Side-chain replacements in a nanobody modelled against a CBM6 domain-containing protein

The target was a CBM6 domain-containing protein from Streptosporangiales, possibly a single domain of it: MGAVPVVGEATAAPEGYVFAYQGSPTWVLVTMTAARRPDAYEVDLTTRDGRKVKLGNMTVQDGRGTWGATIPVAVHDILVLRFHTPGRDLLARFS

Starting nanobody, numbered sequentially along the chain: QVQLVESGGGLVQAGGSLRLSCAASGFTSSNYVAAWYRQAPGKEREWVAAIFSGGGEPRYADSVKGRFTISRDNAKNTVYLQMNSLKPEDTAVYYCNVLVPNADYFIDPYWGQGTQVTVSA

Predicted complex (target, then binder):
């Protein structure tokens, strides 16, 4: 599976990518390349059956950063990762 | 070409400690996850611990939480597994694994050849 773009919910503007790897456990890696302020994000994942899983907190510096987490579901069960910030959210939708 | 070389295994008595190292060469990615897996004779390979190159908390299998610590030294391009309070059931070949995003936006997995850890009663 290729990378999934991270976009502003309101703007659809690309700000980074999510890479997922099906393994034991399943992994996600996030690369932010053009993030706008604020620099801090609470990250969660929504599964296709509607469960929400908190993945942790991500920070960036000067709009850039990398971050990762394990997830308790298979890659094909991921609906969306959401990155919460004050005033706006970012999202990465899995097809 | 990416190569991972594990070292630091050996024979140790129960309650003892070992530190494993995984030295990486041939890759320059700043975004990866490094992990340790282990495989005991006749058993399936199991995950032990993981650390991310950027943000994200290190993660551990329940069986090793509180006893093992994963860490990294970016200057040496090396990942470590500190194993304390070792038990005979920790006996296994320990493998280093690195997952690296590539230019085609997929992840490439890399594995080392393993290092033997034997914990005697």
């Amino acid at each position: 599976m290729g990378a999934v773009p991270v976009v502003g919910e309101a703007t659809a503007a690309p700000e980074g990518y999510v890479f997922a790897y099906q393994g034991s456990p399943t992994w996600v890696l996030v690369t932010m390349t053009a993030a706008r302020r604020p620099d801090a994000y609470e990250v969660d994942l929504t599964t296709r059956d509607g469960r929400k899983v908190k993945l942790g907190n991500m920070t960036v510096q000067d709009g850039r950063g990398t971050w990762g987490a394990t997830i308790p579901v298979a890659v094909h069960d991921i609906l969306v990762l959401r990155f919460h910030t004050p005033g706006r959210d970012l999202l990465a939708r899995f097809s | 070409q990416v190569q991972l070389v594990e070292s630091g295994g050996g024979l140790v008595q129960a309650g003892g400690s070992l530190r494993l190292s995984c030295a990486a060469s041939g890759f320059t990615s700043s975004n990866y996850v490094a992990a340790w897996y282990r495989q005991a004779p006749g058993k399936e390979r199991e995950w032990v611990a993981a650390i991310f190159s950027g943000g994200g908390e290190p993660r551990y299998a329940d069986s090793v939480k509180g006893r093992f610590t994963i860490s990294r030294d970016n200057a040496k391009n090396t990942v470590y597994l500190q194993m304390n309070s070792l038990k005979p059931e920790d006996t296994a070949v320990y493998y280093c694994n690195v997952l690296v995003p590539n230019a085609d936006y997929f992840i490439d997995p890399y594995w080392g050849q393993g290092t033997q850890v034997t914990v005697s009663a």

All structures and binding effects here were model predictions, not experimental findings.

1. With G56S/I107W in place, the binder was predicted to underperform the baseline, the starting design, by a wide margin. In CDR3, I107 had rested against target F19 and Y21, while G56 in CDR2 only grazed target W67 and G68. The variant had no reliable pose. Tryptophan may have crowded the aromatic pair, or serine may have strained a backbone suited to glycine.

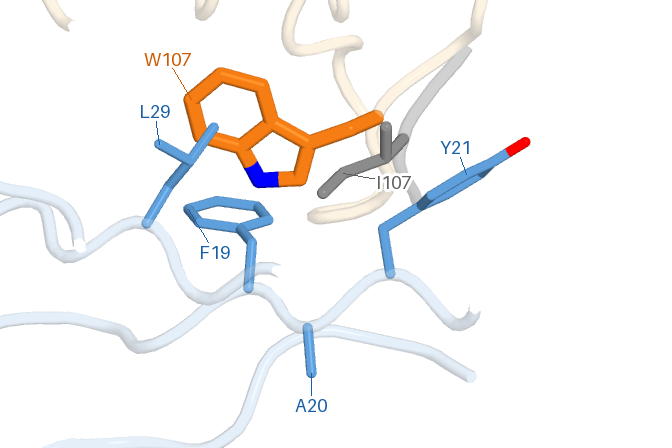
I107W overlaid on the earlier pose near target F19, A20, Y21 and L29, with the old side chain gray, the new one orange and target residues blue. Dashes in these pictures mark polar contacts in a single prediction; a bond that most other predictions lack is treated as absent in the text.

2. The A35G/I107F variant engaged the target far less strongly than the baseline in the model. No trustworthy pose emerged. Glycine removed the CDR1 methyl group that had touched target W27, and position 107 again received an aromatic ring, suggesting that the space beside target F19 and Y21 might suit a smaller side chain.

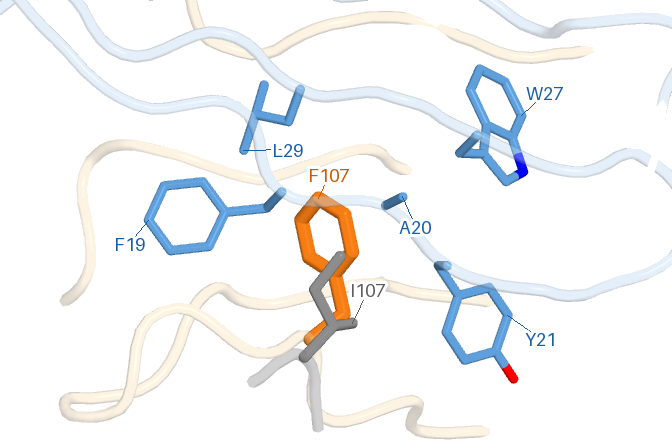
I107F with target F19, A20, Y21, W27 and L29.

3. With Y32M/P101N, the binder was predicted to bind much less tightly. Its placement was uncertain. Y32 in CDR1 had only brushed target L29, whereas P101 in CDR3 had lain against both F19 and L29 of the target. A polar amide plausibly suited that hydrophobic patch poorly, though Y32M could also have contributed.

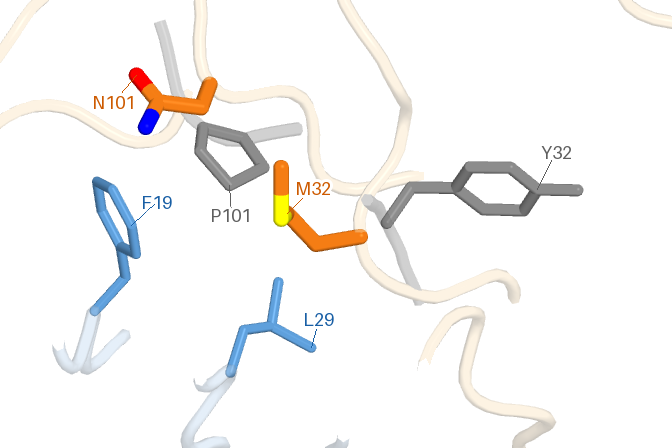
P101N and Y32M overlaid on the earlier pose near target F19 and L29.

4. When S53E/Y105F was applied, predicted binding fell steeply. S53 in CDR2 had lightly touched target T66. Y105 in CDR3 had formed a backbone hydrogen bond with target A3 and packed against A3, Y17 and F19. Phenylalanine retained the ring, making the longer, charged glutamate the likelier problem, but no dependable pose was available to confirm this.

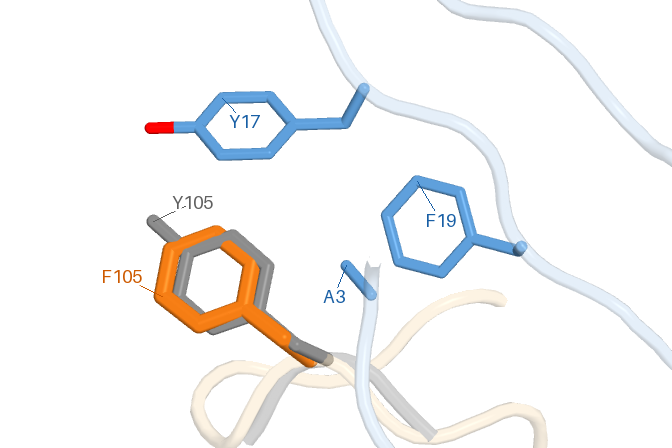
Y105F with target A3, Y17 and F19.

5. With G55S/R59E, both in CDR2, the binder likely ranked above the baseline. G55 had made backbone hydrogen bonds with target T66 and G68. S55 kept the first, added side-chain bonds to the backbone of target T59 and T66, and packed against T59. E59 preserved arginine's packing and hydrogen bonding with target T70 and also bonded to its backbone. Binder S53 and G54 gained bonds to target T66. Better pairing with these exposed strands probably explained the gain, and both replacements entered the baseline.

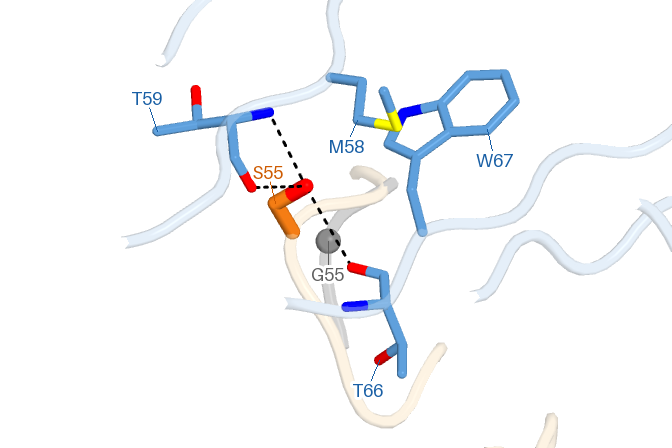
G55S with target M58, T59, T66 and W67.

6. With F52Y/Y105F in place, the binder was predicted to outbind the baseline. In CDR2, Y52 kept the ring contacts with target W27, L29, G68 and A69, and its hydroxyl reached the backbone of target T70. F105 reproduced the tyrosine's contacts, so that hydroxyl seemed dispensable, and binder I107 picked up target A20. The new hydrogen bond was a plausible, though unisolated, cause. Both replacements were carried forward.

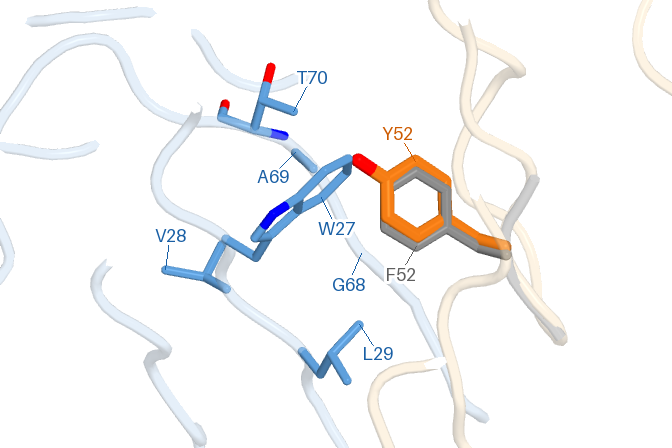
F52Y with target W27, V28, L29, G68, A69 and T70.

7. The Y52N/S53L variant engaged the target much less strongly than the baseline in the prediction. It lacked a credible pose. Asparagine removed the CDR2 ring spanning target W27, L29, G68 and A69, and leucine could not supply serine's hydrogen bond to target T66. Either loss could have loosened the loop.

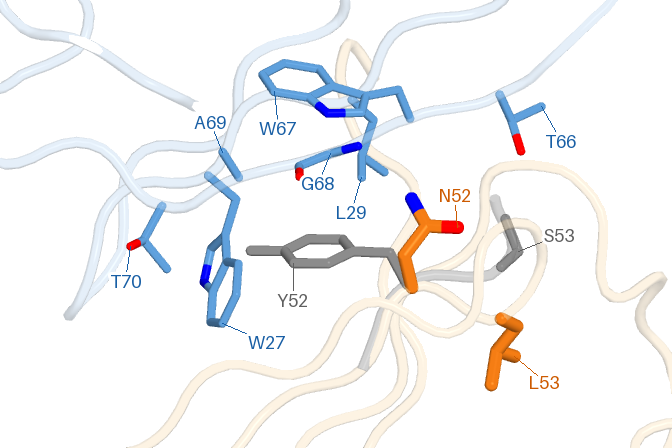
Y52N and S53L overlaid on the earlier pose near target W27, L29, T66 and G68 to T70.

8. With V33Y/F106S, the binder was expected to bind far less tightly. V33 in CDR1 had touched target W27 and L29, but tyrosine reached only W27. In CDR3, serine gave up the packing of F106 against target M1 and G2. Binder Y52 also lost target W27, and S53 its bond to target T66, suggesting that the bulky Y33 displaced its neighbours.

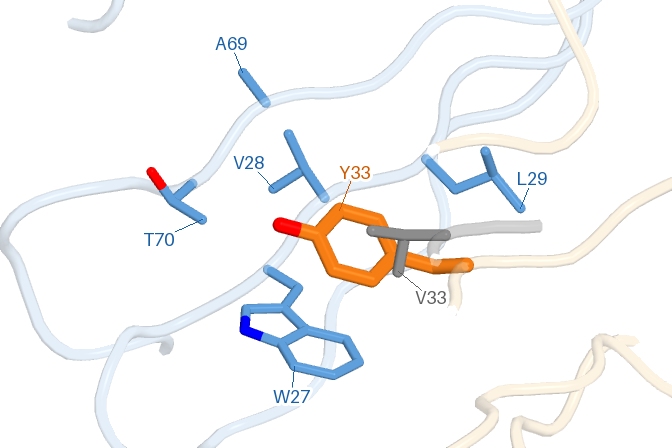
V33Y with target W27, V28, L29, A69 and T70.

9. When Y32W/N102V was applied, computed binding dropped sharply. The model could not place the variant with confidence. Y32 in CDR1 had only skimmed target L29, and N102 in CDR3 had no lasting target contact. The contacts therefore did not explain the loss, which may have reflected altered loop shape.

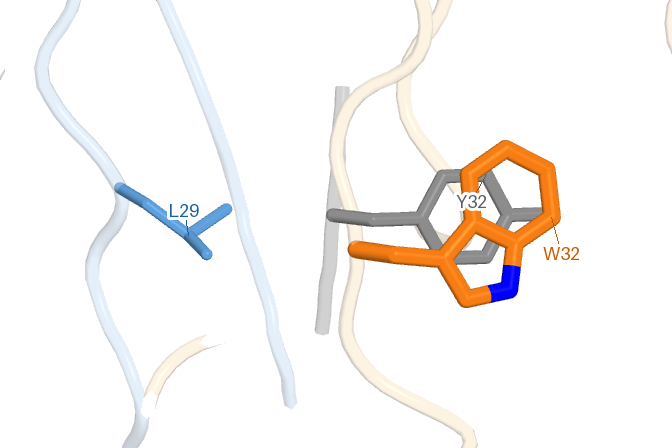
Y32W with target L29.

10. With E57A/P101A, the binder likely ranked above the baseline. Position 57 in CDR2 had no stable target contact before or after. A101 kept target F19 but gave up L29, which binder I107 now reached. Binder N31 gained a hydrogen bond to the backbone of target V30, and Y52 one to that of target A69. The benefit seemed indirect, perhaps a slight resettling of the loops, and both replacements joined the baseline.

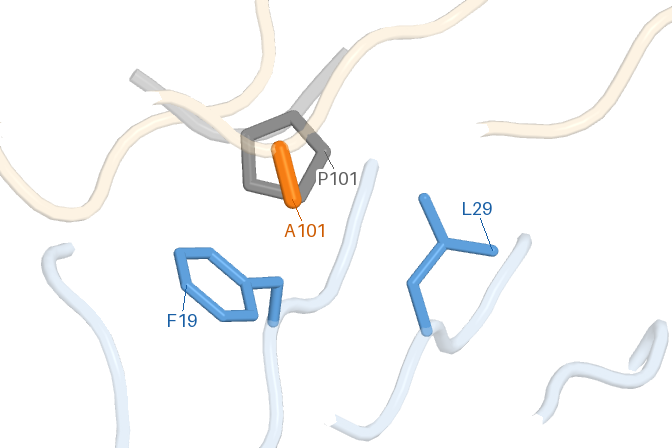
P101A with target F19 and L29.

11. With A101G/N102I in place, the binder was predicted to underperform the baseline severely. No reliable pose was found. In CDR3, glycine removed the methyl group touching target F19 and added flexibility, while isoleucine replaced an asparagine that scarcely met F19. As in variant 9, a branched hydrophobic residue at 102 may have disturbed the loop.

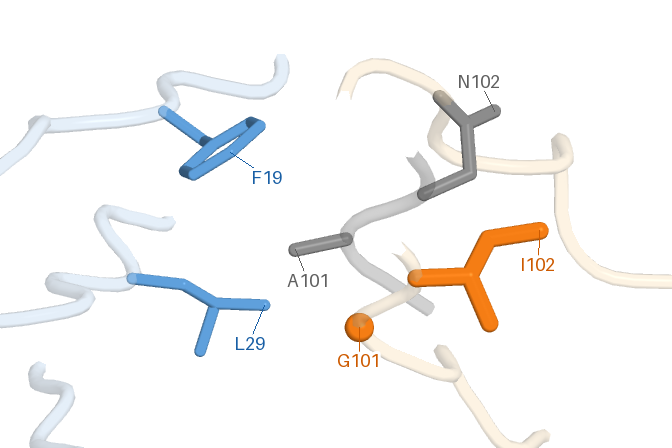
A101G and N102I overlaid on the earlier pose near target F19 and L29.

12. The Y52F/L99N variant engaged the target far less strongly than the baseline in the model. F52 lost the hydrogen bonds to the backbone of target A69 and T70, along with contact with target W27. In CDR3, L99 had packed against target Y21 and W27, which asparagine only brushed, and binder I107 lost target L29. Since F52 had covered W27 in earlier designs, losing the hydrophobic leucine probably mattered beyond the missing hydroxyl.

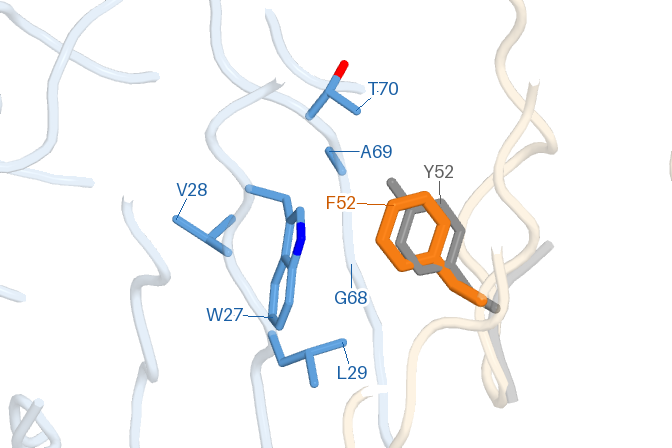
Y52F with target W27, V28, L29, G68, A69 and T70.

13. With N31L/S53E, the binder was predicted to bind less tightly. In CDR1, leucine traded hydrogen bonds to target T31 and the V30 backbone for packing against target F19, L29 and T31, while retaining T66. E53 lost serine's bond to target T66. Binder Y52 also lost its bond to target A69, and I107 its contact with target L29. The added hydrophobic contact apparently did not repay these losses.

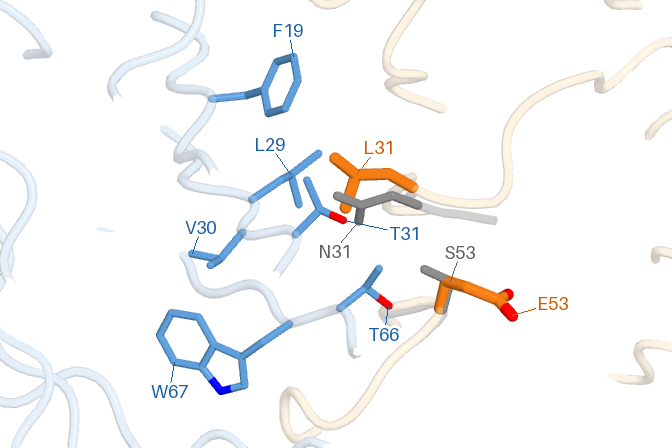
N31L and S53E with target F19, L29, V30, T31, T66 and W67.

14. When G54P/L99Y was applied, predicted binding went down heavily. The pose became uncertain. G54 in CDR2 had bonded through its backbone to target T66, and proline both restricts a backbone and lacks its amide hydrogen. Tyrosine may also have been too large for leucine's place against target Y21 and W27.

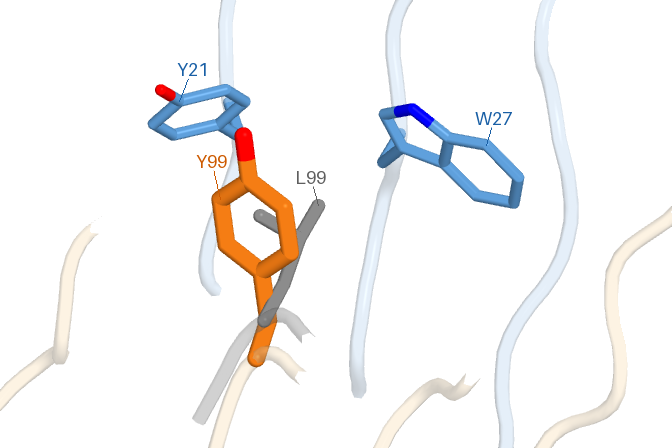
L99Y overlaid on the earlier pose near target Y21 and W27.

15. With A35I/F106V, the binder likely ranked far below the baseline. It adopted a different pose, in which I35 met target L29 instead of W27 and V106 lost phenylalanine's hold on target M1 and G2. Isoleucine may have overfilled the space beside W27, although both variants that shrank F106 fared badly.

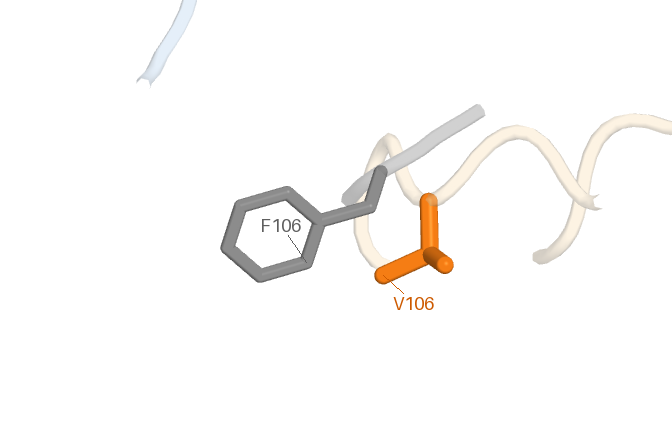
F106V with the old binder overlaid on the new pose and no target residue near enough to draw.

16. With S55G/D104N in place, the binder was predicted to underperform the baseline greatly. The pose shifted, and G55 merely grazed target T66, losing serine's bonds to target T59 and T66. Binder N31, Y52 and I107 lost contacts with target V30, A69 and L29, respectively. Position 104 in CDR3 had no persistent target contact in either form, which pointed to the serine without proving its role.

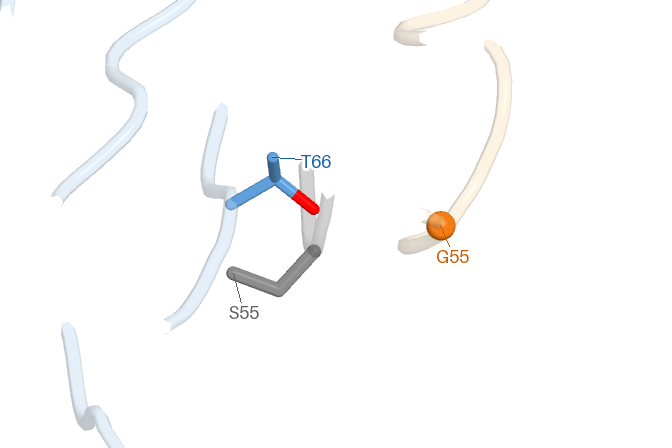
S55G with the old binder overlaid on the new pose near target T66.

17. The V33N/G56S variant engaged the target much less strongly than the baseline in the prediction. It had no dependable pose. Asparagine put a polar group where valine had packed against target W27 and L29. G56S, beside target W67 and G68, had also featured in variant 1, so either replacement could have been responsible.

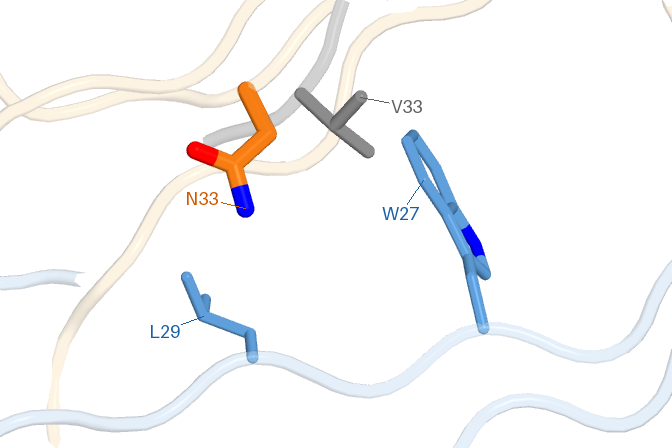
V33N with target W27 and L29.

The best design was variant 10, carrying F52Y/G55S/E57A/R59E/P101A/Y105F. It had a confidently modelled interface and was predicted to bind far better than the start.

Final sequence: QVQLVESGGGLVQAGGSLRLSCAASGFTSSNYVAAWYRQAPGKEREWVAAIYSGSGAPEYADSVKGRFTISRDNAKNTVYLQMNSLKPEDTAVYYCNVLVANADFFIDPYWGQGTQVTVSA

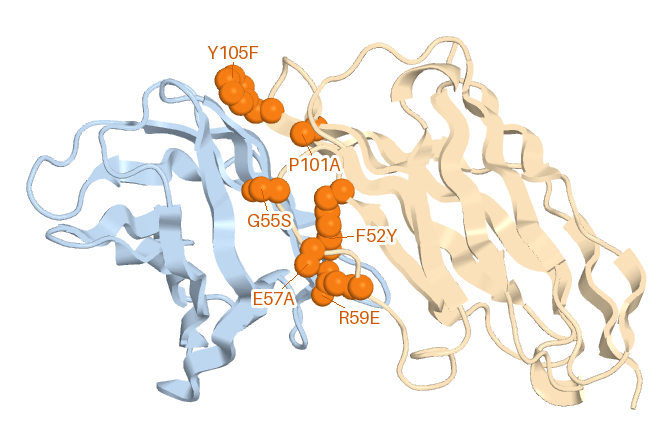
The final complex, with the target pale blue, the binder pale orange and side chains differing from the start as orange spheres.

Because replacements came in pairs, single-position preferences remained inferences. The predictions favored close-fitting hydrophobic cover of target F19, Y21, W27 and L29, using aliphatic binder side chains at V33, A35, L99, A101 and I107. Framework W47 and Y37, with A50 and P109, completed that surface. Aromatic rings suited binder positions 105 and 106, against the target's N-terminal residues, and 52, where tyrosine also reached the target backbone.

Along the target's threonine-rich strands, the predictions favored hydrogen bonding: binder N31 to V30 and T31, S53 and the G54 backbone to T66, S55 to T59 and T66, and E59 to T70. They disfavored variants with bulkier or polar residues in the hydrophobic centre, smaller rings' substitutes such as asparagine at 52 or serine and valine at 106, or lost hydrogen bonds around target T66. Changes at binder Y32, G56 and N102 also accompanied large predicted losses, despite those residues making little contact.